# Reading a nanobody interface with a DUF2750 protein

Our target is a DUF2750 domain-containing protein from Aeromonadales, possibly one domain of a longer chain. The site spans strands, loops and parts of helices, mixing acidic side chains with hydrophobic ones.

Target sequence: MAKLTEKEYEAIQSLNAEYRQAMFMRVAKEENGFYILADSEGPLILEDTEEDEDHNIFSILPVWSHEELAAGYAEKNSMEGFKPQFVTTQVWNEKWVPAFREQQNVLIGFMPISDKDFSVESPIEF

Starting nanobody (VHH): QVQLVESGGGMVQPGGSLRLSCAASGFLIYTYAMSWVRRAPGKGPEWVSYIISFNGKTIYADSVKGRFTISRDNAKNTLYLQMNSLKPEDTALYYCARHDRLNPGIVAYWGQGTQVTVSS

The two are predicted to dock like this:
Amino acid sequence: MAKLTEKEYEAIQSLNAEYRQAMFMRVAKEENGFYILADSEGPLILEDTEEDEDHNIFSILPVWSHEELAAGYAEKNSMEGFKPQFVTTQVWNEKWVPAFREQQNVLIGFMPISDKDFSVESPIEF
Amino acid sequence: QVQLVESGGGMVQPGGSLRLSCAASGFLIYTYAMSWVRRAPGKGPEWVSYIISFNGKTIYADSVKGRFTISRDNAKNTLYLQMNSLKPEDTALYYCARHDRLNPGIVAYWGQGTQVTVSS
């Protein structure tokens, strides 16, 4: 399980969305998993809508490479009760990806931080 | 337990204003899409306004654009609908709704509603 120094944590806050996604992909592969936030009702889901669609709302599952990043997001956004939860690559590929593809309204949001854009993609295996 | 309690309805003359409140408990309102839905006498449900969980983006039905404002107070866990320039056709039972987290087109919970009556 990878750990962040305070300096590394701060450096990630300055990376653009593309670089944060690349970091996520590398670390998730190395660690055979990644972090989400979850409460008693399940994973944190963010919603958005396409500007040129008739209010078509879609779901974004935010994911983080490190526990500290997920926890920091929950803290900065006052998300009491949400805690980092590790998802193995195996569980993701075997259970989550098939379930989300059936839904067809779910995207993966890579490495959100409070005031910055983040990249999204359709659910894929890692 | 999830609970939504609407209040602030009443009788008002055309051109008047009302502010509806929806007190939520058992969940954090900013982690779900929330909406106001209304049901006029003898009619089915009509979506009035949404507020998106992530960035607080707001969406309005054409019939209320420019007159109604949805908002939330995360510290009080409360959703609001400010209704200005009210018209007789706004008369309805107004519901606060919580959308499903994974399928936000589905309303998972709604309250008993609060009545708004606009008449001379």
């Amino acid at each position: 399980m990878a750990k962040l120094t305070e300096k590394e944590y701060e450096a990630i806050q300055s990376l653009n969305a593309e670089y944060r996604q690349a970091m996520f992909m590398r670390v998730a592969k190395e660690e055979n998993g990644f972090y989400i936030l979850a409460d008693s009702e399940g994973p944190l889901i963010l919603e958005d809508t396409e500007e040129d669609e008739d209010h078509n709302i879609f779901s974004i599952l935010p994911v983080w490479s490190h526990e500290e990043l997920a926890a920091g997001y929950a803290e900065k956004n006052s998300m009491e009760g949400f805690k980092p939860q590790f998802v193995t690559t195996q569980v993701w590929n075997e259970k989550w990806v098939p379930a989300f593809r059936e839904q067809q309204n779910v995207l993966i949001g890579f490495m959100p931080i409070s005031d910055k854009d983040f990249s999204v993609e359709s659910p894929i295996e890692f | 337990q999830v609970q939504l309690v609407e209040s602030g309805g009443g009788m008002v003359q055309p051109g008047g204003s009302l502010r509806l409140s929806c007190a939520a408990s058992g969940f954090l309102i900013y982690t779900y899409a929330m909406s106001w839905v209304r049901r006029a006498p003898g009619k089915g449900p009509e979506w009035v306004s949404y507020i998106i969980s992530f960035n607080g983006k707001t969406i309005y039905a054409d019939s209320v654009k420019g007159r109604f404002t949805i908002s939330r107070d995360n510290a009080k866990n409360t959703l609001y609908l400010q209704m200005n320039s009210l018209k007789p056709e706004d008369t309805a039972l107004y519901y606060c709704a919580r959308h499903d987290r994974l399928n936000p087109g589905i309303v998972a919970y709604w309250g008993q509603g609060t009545q708004v009556t606009v008449s001379s």

Numbering is sequential along each chain and follows no antibody scheme. Every structure and binding outcome here comes from prediction, and none has been measured.

At the start, the binder's CDR1 lies against target Leu44, Met79 and Phe82, while CDR2 follows the strand around target Glu47. In CDR3, Arg98 and Arg101 form salt bridges with target Glu41 and Asp39, respectively. Each design is built on the running best and compared with it, and only an improvement is carried forward.

## Y30R

If we make Y30R, do we lose affinity? No, we are predicted to gain it. In CDR1, Tyr30 rests against target Ser78 and hydrogen-bonds to its backbone. Arg30 bonds to the backbones of target Asn77 and Ser78, plausibly because its long side chain offers several donors to exposed carbonyls. This design becomes the running best.

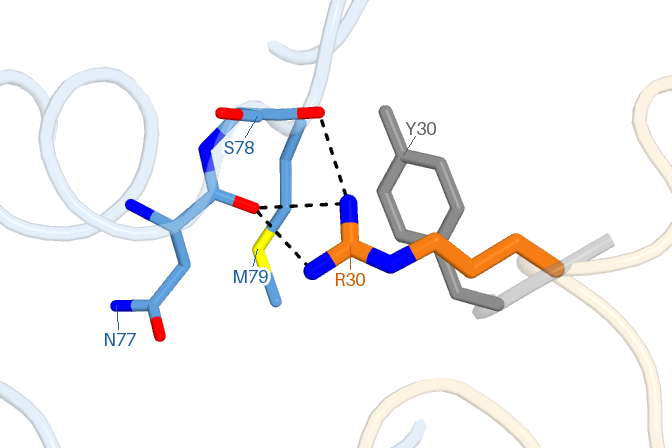
Y30R is shown near target Asn77, Ser78 and Met79, with the old side chain gray, the new one orange and target residues blue. The close-ups each come from a single predicted structure, whose polar contacts are dashed; the text follows the consensus of the predictions, so the two can differ.

## S53G

Is binding enhanced by S53G? No, predicted binding is diminished. Ser53 in CDR2 hydrogen-bonds to target Glu47 through both backbone and side chain, whereas glycine hardly meets it. Binder Asn55 gains a bond to target Asp48, but this apparently cannot repay the missing hydroxyl and a possibly looser loop.

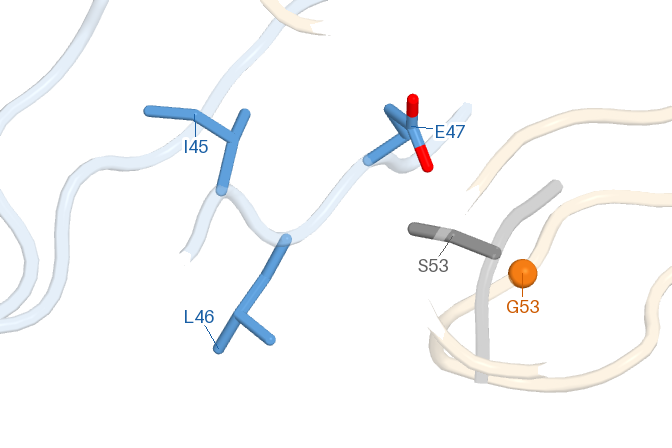
S53G is shown beside target Ile45, Leu46 and Glu47.

## I52G

How would binding shift if the binder took on I52G? It would probably not shift, according to the prediction. Ile52 in CDR2 lies against target Glu47, which glycine only grazes. New contacts from binder Leu28 and Thr31 to target Met79 may offset the loss. The running best keeps Ile52.

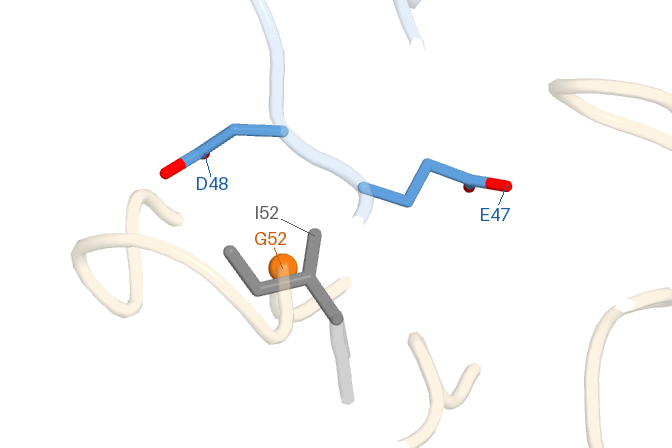
I52G is shown beside target Glu47 and Asp48.

## T31I

How should we rate T31I as a change to binding? Most likely harmful, the prediction says. Thr31 in CDR1 touches target Phe82, and isoleucine reaches target Leu44 as well. However, binder Phe54 loses target Leu44 and Met79, and binder Arg30 loses its bond to target Ser78. The larger side chain may displace its neighbours.

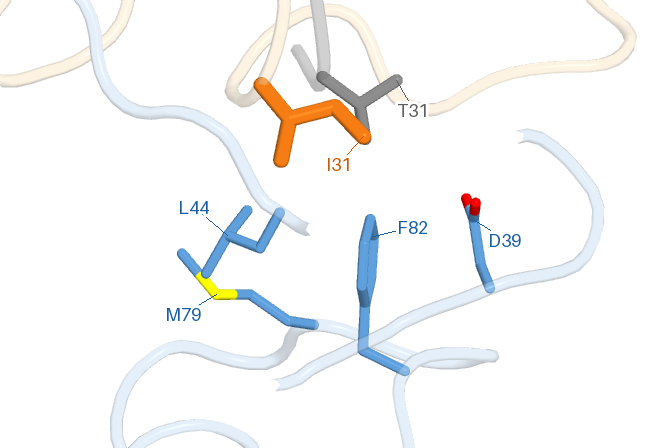
T31I is shown among target Asp39, Leu44, Met79 and Phe82.

## S53R+F54Y

Is the S53R+F54Y design a better binder than the running best? No, it is predicted to be far poorer. Beforehand, binder Ser53 bonds to target Glu47, and binder Phe54 nestles against target Leu44, Leu46 and Met79. The altered binder cannot be placed reliably, so we have no new contacts to read. Crowding by arginine or a hydroxyl in a hydrophobic patch could be responsible, but we cannot tell which.

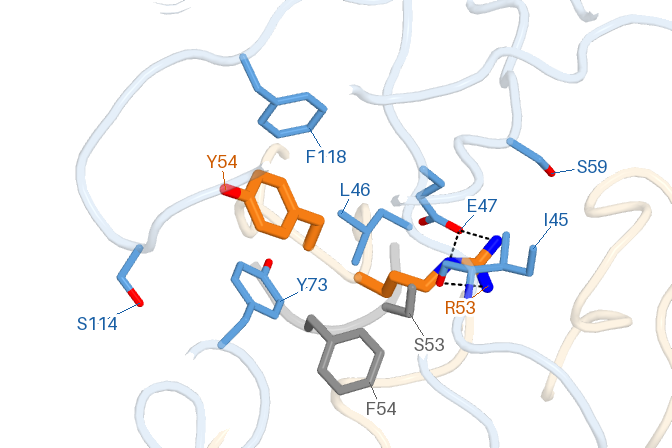
S53R+F54Y is shown with target residues including Leu46, Glu47, Tyr73 and Phe118.

## K57R

We need a binder at least as good as the running best, so does K57R clear that bar? No, its predicted binding falls short. Lys57 in CDR2 forms a salt bridge with target Asp48 and touches target Thr49. Arginine pairs with target Glu51 instead and adds a bond to the Thr49 backbone, while binder Phe54 loses target Leu44 and Met79. Keeping the charge seems insufficient when the shape changes.

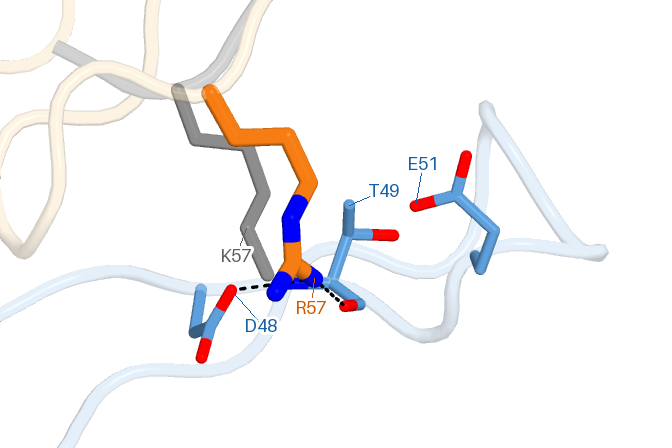
K57R is shown near target Asp48, Thr49 and Glu51.

## R30S+N103E

Do we lose affinity with R30S+N103E? Yes, computed affinity falls. Binder Ser30 lacks arginine's bonds to target Asn77 and Ser78. In CDR3, Asn103 rests on target Gln103, which Glu103 only brushes. Shorter reach or extra negative charge against an acidic target could matter, but neither substitution is tested alone.

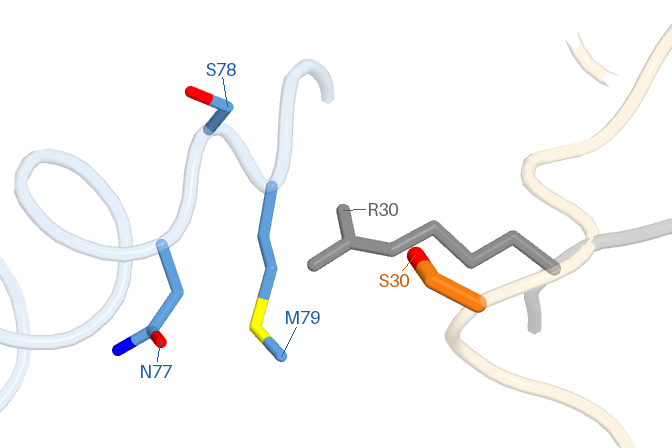
R30S is shown near target Asn77, Ser78 and Met79.

## R30S+K57R

Does R30S+K57R enhance binding? No, modelled binding is diminished. Binder Ser30 again makes no lasting contact. This time binder Arg57 keeps the salt bridge to target Asp48 and bonds to the backbone of target Thr49, yet binder Phe54 still loses target Leu44 and Met79. Since K57R is unfavourable alone, serine's share is uncertain.

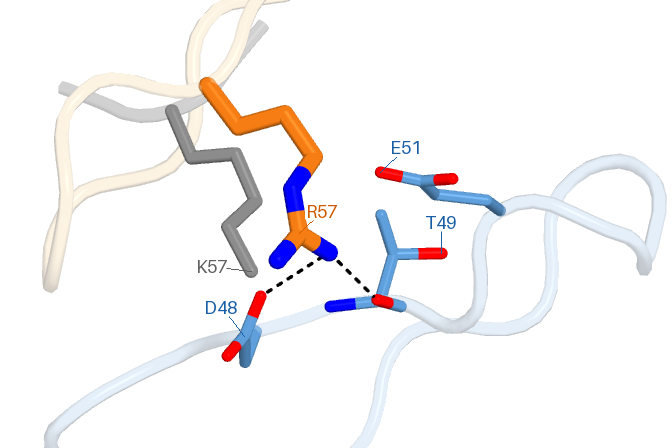
K57R is shown with target Asp48, Thr49 and Glu51.

## A33G

How would binding respond to A33G? It is predicted to strengthen greatly. In CDR1, alanine and glycine alike scarcely touch target Glu47, so direct contacts do not explain the gain. Nearby, binder Tyr50 now lies against Glu47 and hydrogen-bonds to it, and binder Asn55 bonds to its backbone. Removing a methyl group may let CDR2 settle around this glutamate. The running best now carries Y30R+A33G.

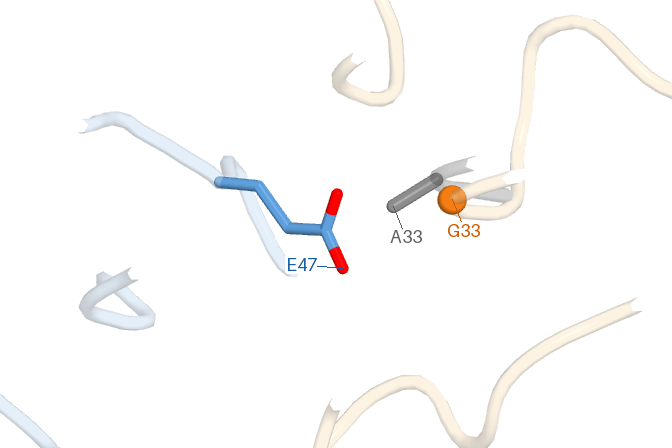
A33G is shown beside target Glu47.

## R30I

What rating does R30I deserve? Most likely neutral for predicted binding. Binder Ile30 gives up arginine's bonds to target Asn77 and Ser78 and finds no stable replacement. The contacts do not explain the tie, which suggests those bonds are dispensable in this design. Arg30 stays in the running best.

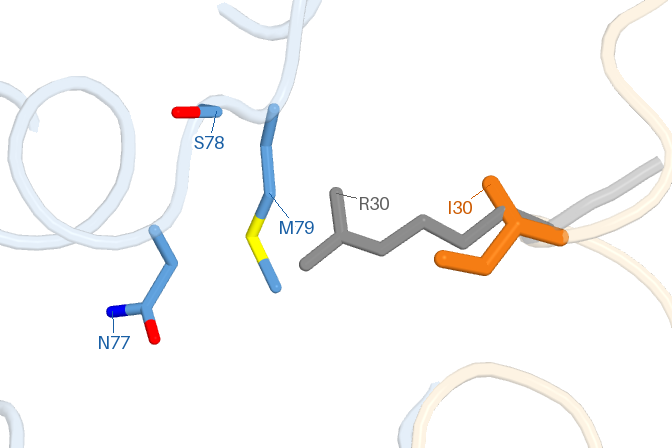
R30I is shown near target Asn77, Ser78 and Met79.

## L28T+G105N

Does L28T+G105N bind better than the running best? Yes, it is predicted to be the better binder. Leu28 in CDR1 only skims target Glu80, and Thr28 has no persistent partner. Neither glycine nor asparagine at CDR3 position 105 holds a target contact. The interface offers no clear explanation, and neither substitution can take the credit alone. Both join the running best.

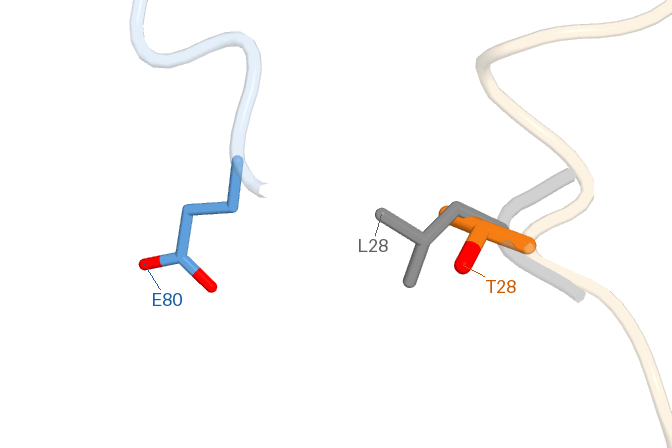
L28T is shown near target Glu80.

## R98K+L102N

Does R98K+L102N at least match the running best? No, it is expected to fall short. In CDR3, Lys98 fails to keep arginine's salt bridge with target Glu41. Binder Asn102 retains backbone bonds to target Ser59 and Gln103 but loses leucine's packing against target Ile45, Phe100, Gln103 and Val106. An amide probably suits that largely hydrophobic patch poorly, though either substitution could cause the decline.

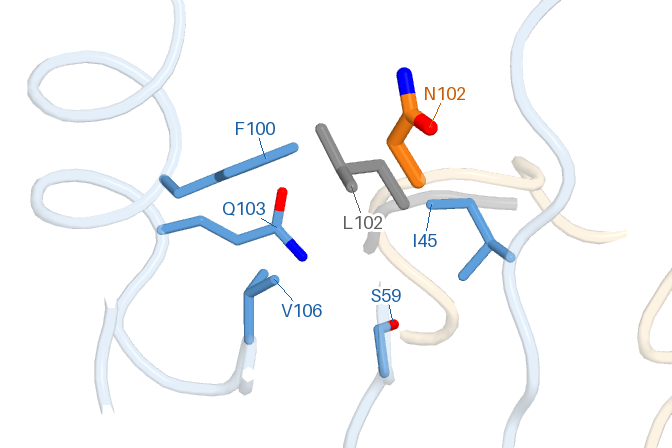
L102N is shown among target Ile45, Ser59, Phe100, Gln103 and Val106.

## N55D

If we make N55D, does affinity suffer? No, predicted affinity is kept. Asn55 in CDR2 now has only glancing contact with target Glu47 and Asp48. Aspartate puts a like charge near Asp48, perhaps tolerated because the position is so loosely engaged. The running best retains Asn55.

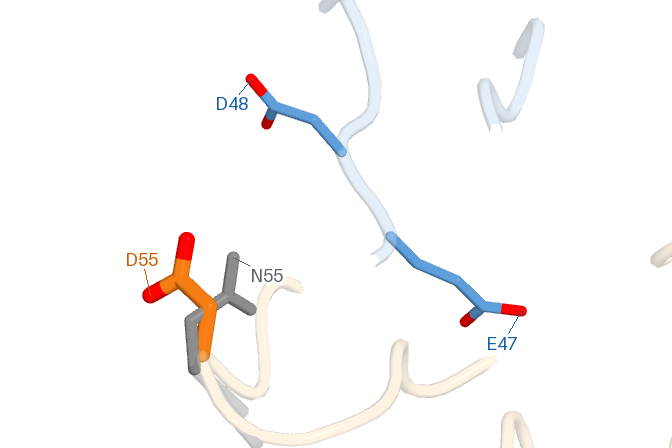
N55D is shown beside target Glu47 and Asp48.

## R30H+I52G

Is binding enhanced by R30H+I52G? No, it is diminished in the prediction. Binder His30 loses the backbone bonds to target Asn77 and Ser78. Binder Ile52 by now lies across target Glu47, Asp48, Thr49 and Ile57, and glycine gives up nearly all of that. The salt bridge from binder Lys57 to target Asp48 also goes. This design alone cannot divide the cost between its substitutions.

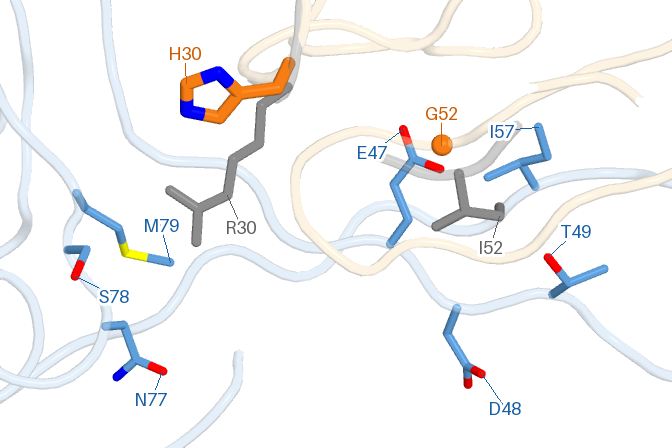
R30H+I52G is shown with target residues including Glu47, Ile57, Asn77 and Ser78.

## I52G

How would binding shift if the current running best took on I52G alone? It would likely weaken sharply, by the prediction. Binder Gly52 again loses isoleucine's broad packing, and binder Ser53 loses its backbone bond to target Glu47. This substitution is neutral before A33G and L28T+G105N arrive, when Ile52 touches less of the target, so its cost appears to depend on the surrounding design. The contacts do not clearly explain why adding R30H softens the loss.

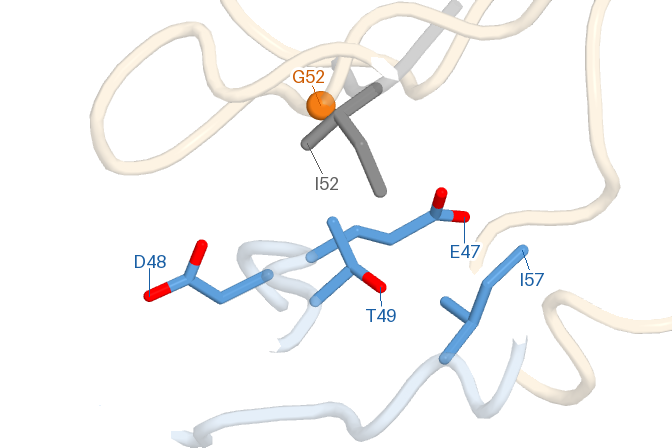
I52G is shown among target Glu47, Asp48, Thr49 and Ile57.

## K57P

How would you rate K57P? Most likely very harmful to predicted binding. Binder Pro57 loses lysine's salt bridge to target Asp48 and holds no contact of its own, while binder Ile52 slips off target Ile57. Proline also restricts the backbone and removes an amide hydrogen, so the damage may extend beyond the lost charge.

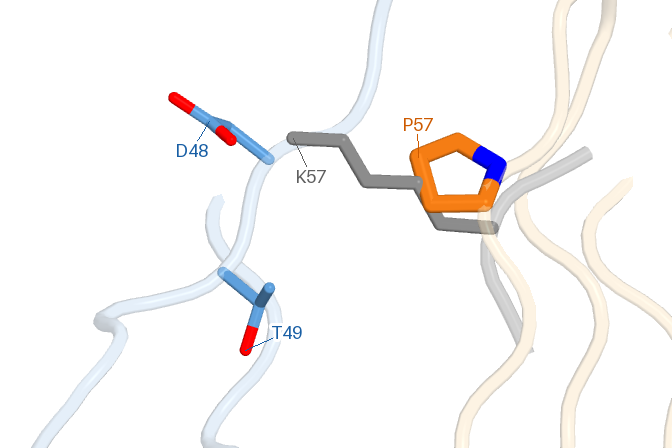
K57P is shown near target Asp48 and Thr49.

## R98L+N103S

Is R98L+N103S a better binder than the running best? No, it is modelled as a poorer one. Binder Ser103 gains a hydrogen bond to target Gln103, which asparagine only brushes, but binder Leu98 loses the salt bridge to target Glu41. That bridge is a reasonable suspect, although Arg98 is never changed alone.

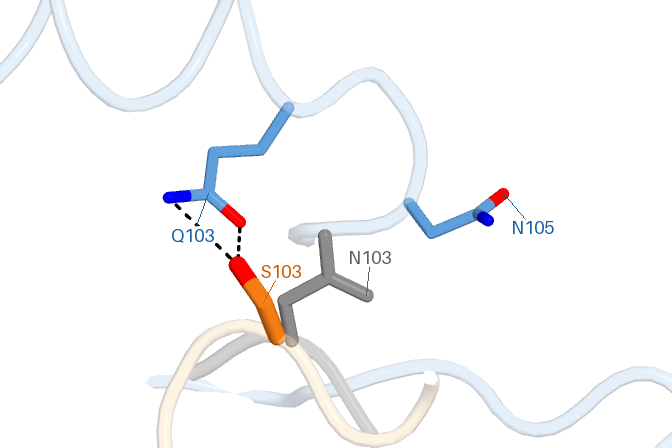
N103S is shown beside target Gln103 and Asn105.

## What this target wants from a binder

The overall best design carries L28T+Y30R+A33G+G105N. It is predicted to bind far better than the start, and its interface is modelled with confidence.

Final sequence: QVQLVESGGGMVQPGGSLRLSCAASGFTIRTYGMSWVRRAPGKGPEWVSYIISFNGKTIYADSVKGRFTISRDNAKNTLYLQMNSLKPEDTALYYCARHDRLNPNIVAYWGQGTQVTVSS

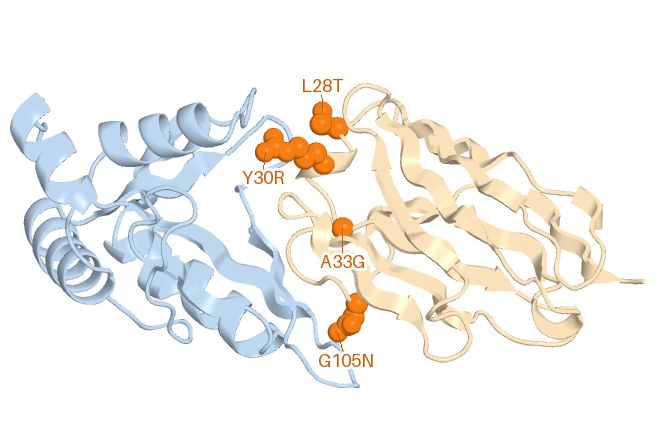
The final complex is shown with the target pale blue, the binder pale orange and the side chains that differ from the start as orange spheres.

The predictions favour a close fit around target Glu47 and Asp48. On the binder, that means glycine at 33, hydrogen bonds from Tyr50 and Ser53, hydrophobic bulk at Ile52 and lysine at 57. Binder Phe54 covers target Leu44 and Met79, and threonine is preferred to isoleucine at binder position 31.

In CDR3, the favoured design pairs Arg98 with target Glu41 and Arg101 with target Asp39, and sets Leu102 against target Ile45, Phe100 and Val106, though none of these is tested singly. At binder position 30, arginine beats tyrosine, but isoleucine later does as well as arginine. Binder Thr28 and Asn105 are supported only as a pair.

The predictions argue against giving the binder proline or arginine at 57, glycine at 53, S53R+F54Y, or glycine at 52 once isoleucine is well packed there. A substitution tolerated in one design needs checking again when the rest of the binder changes.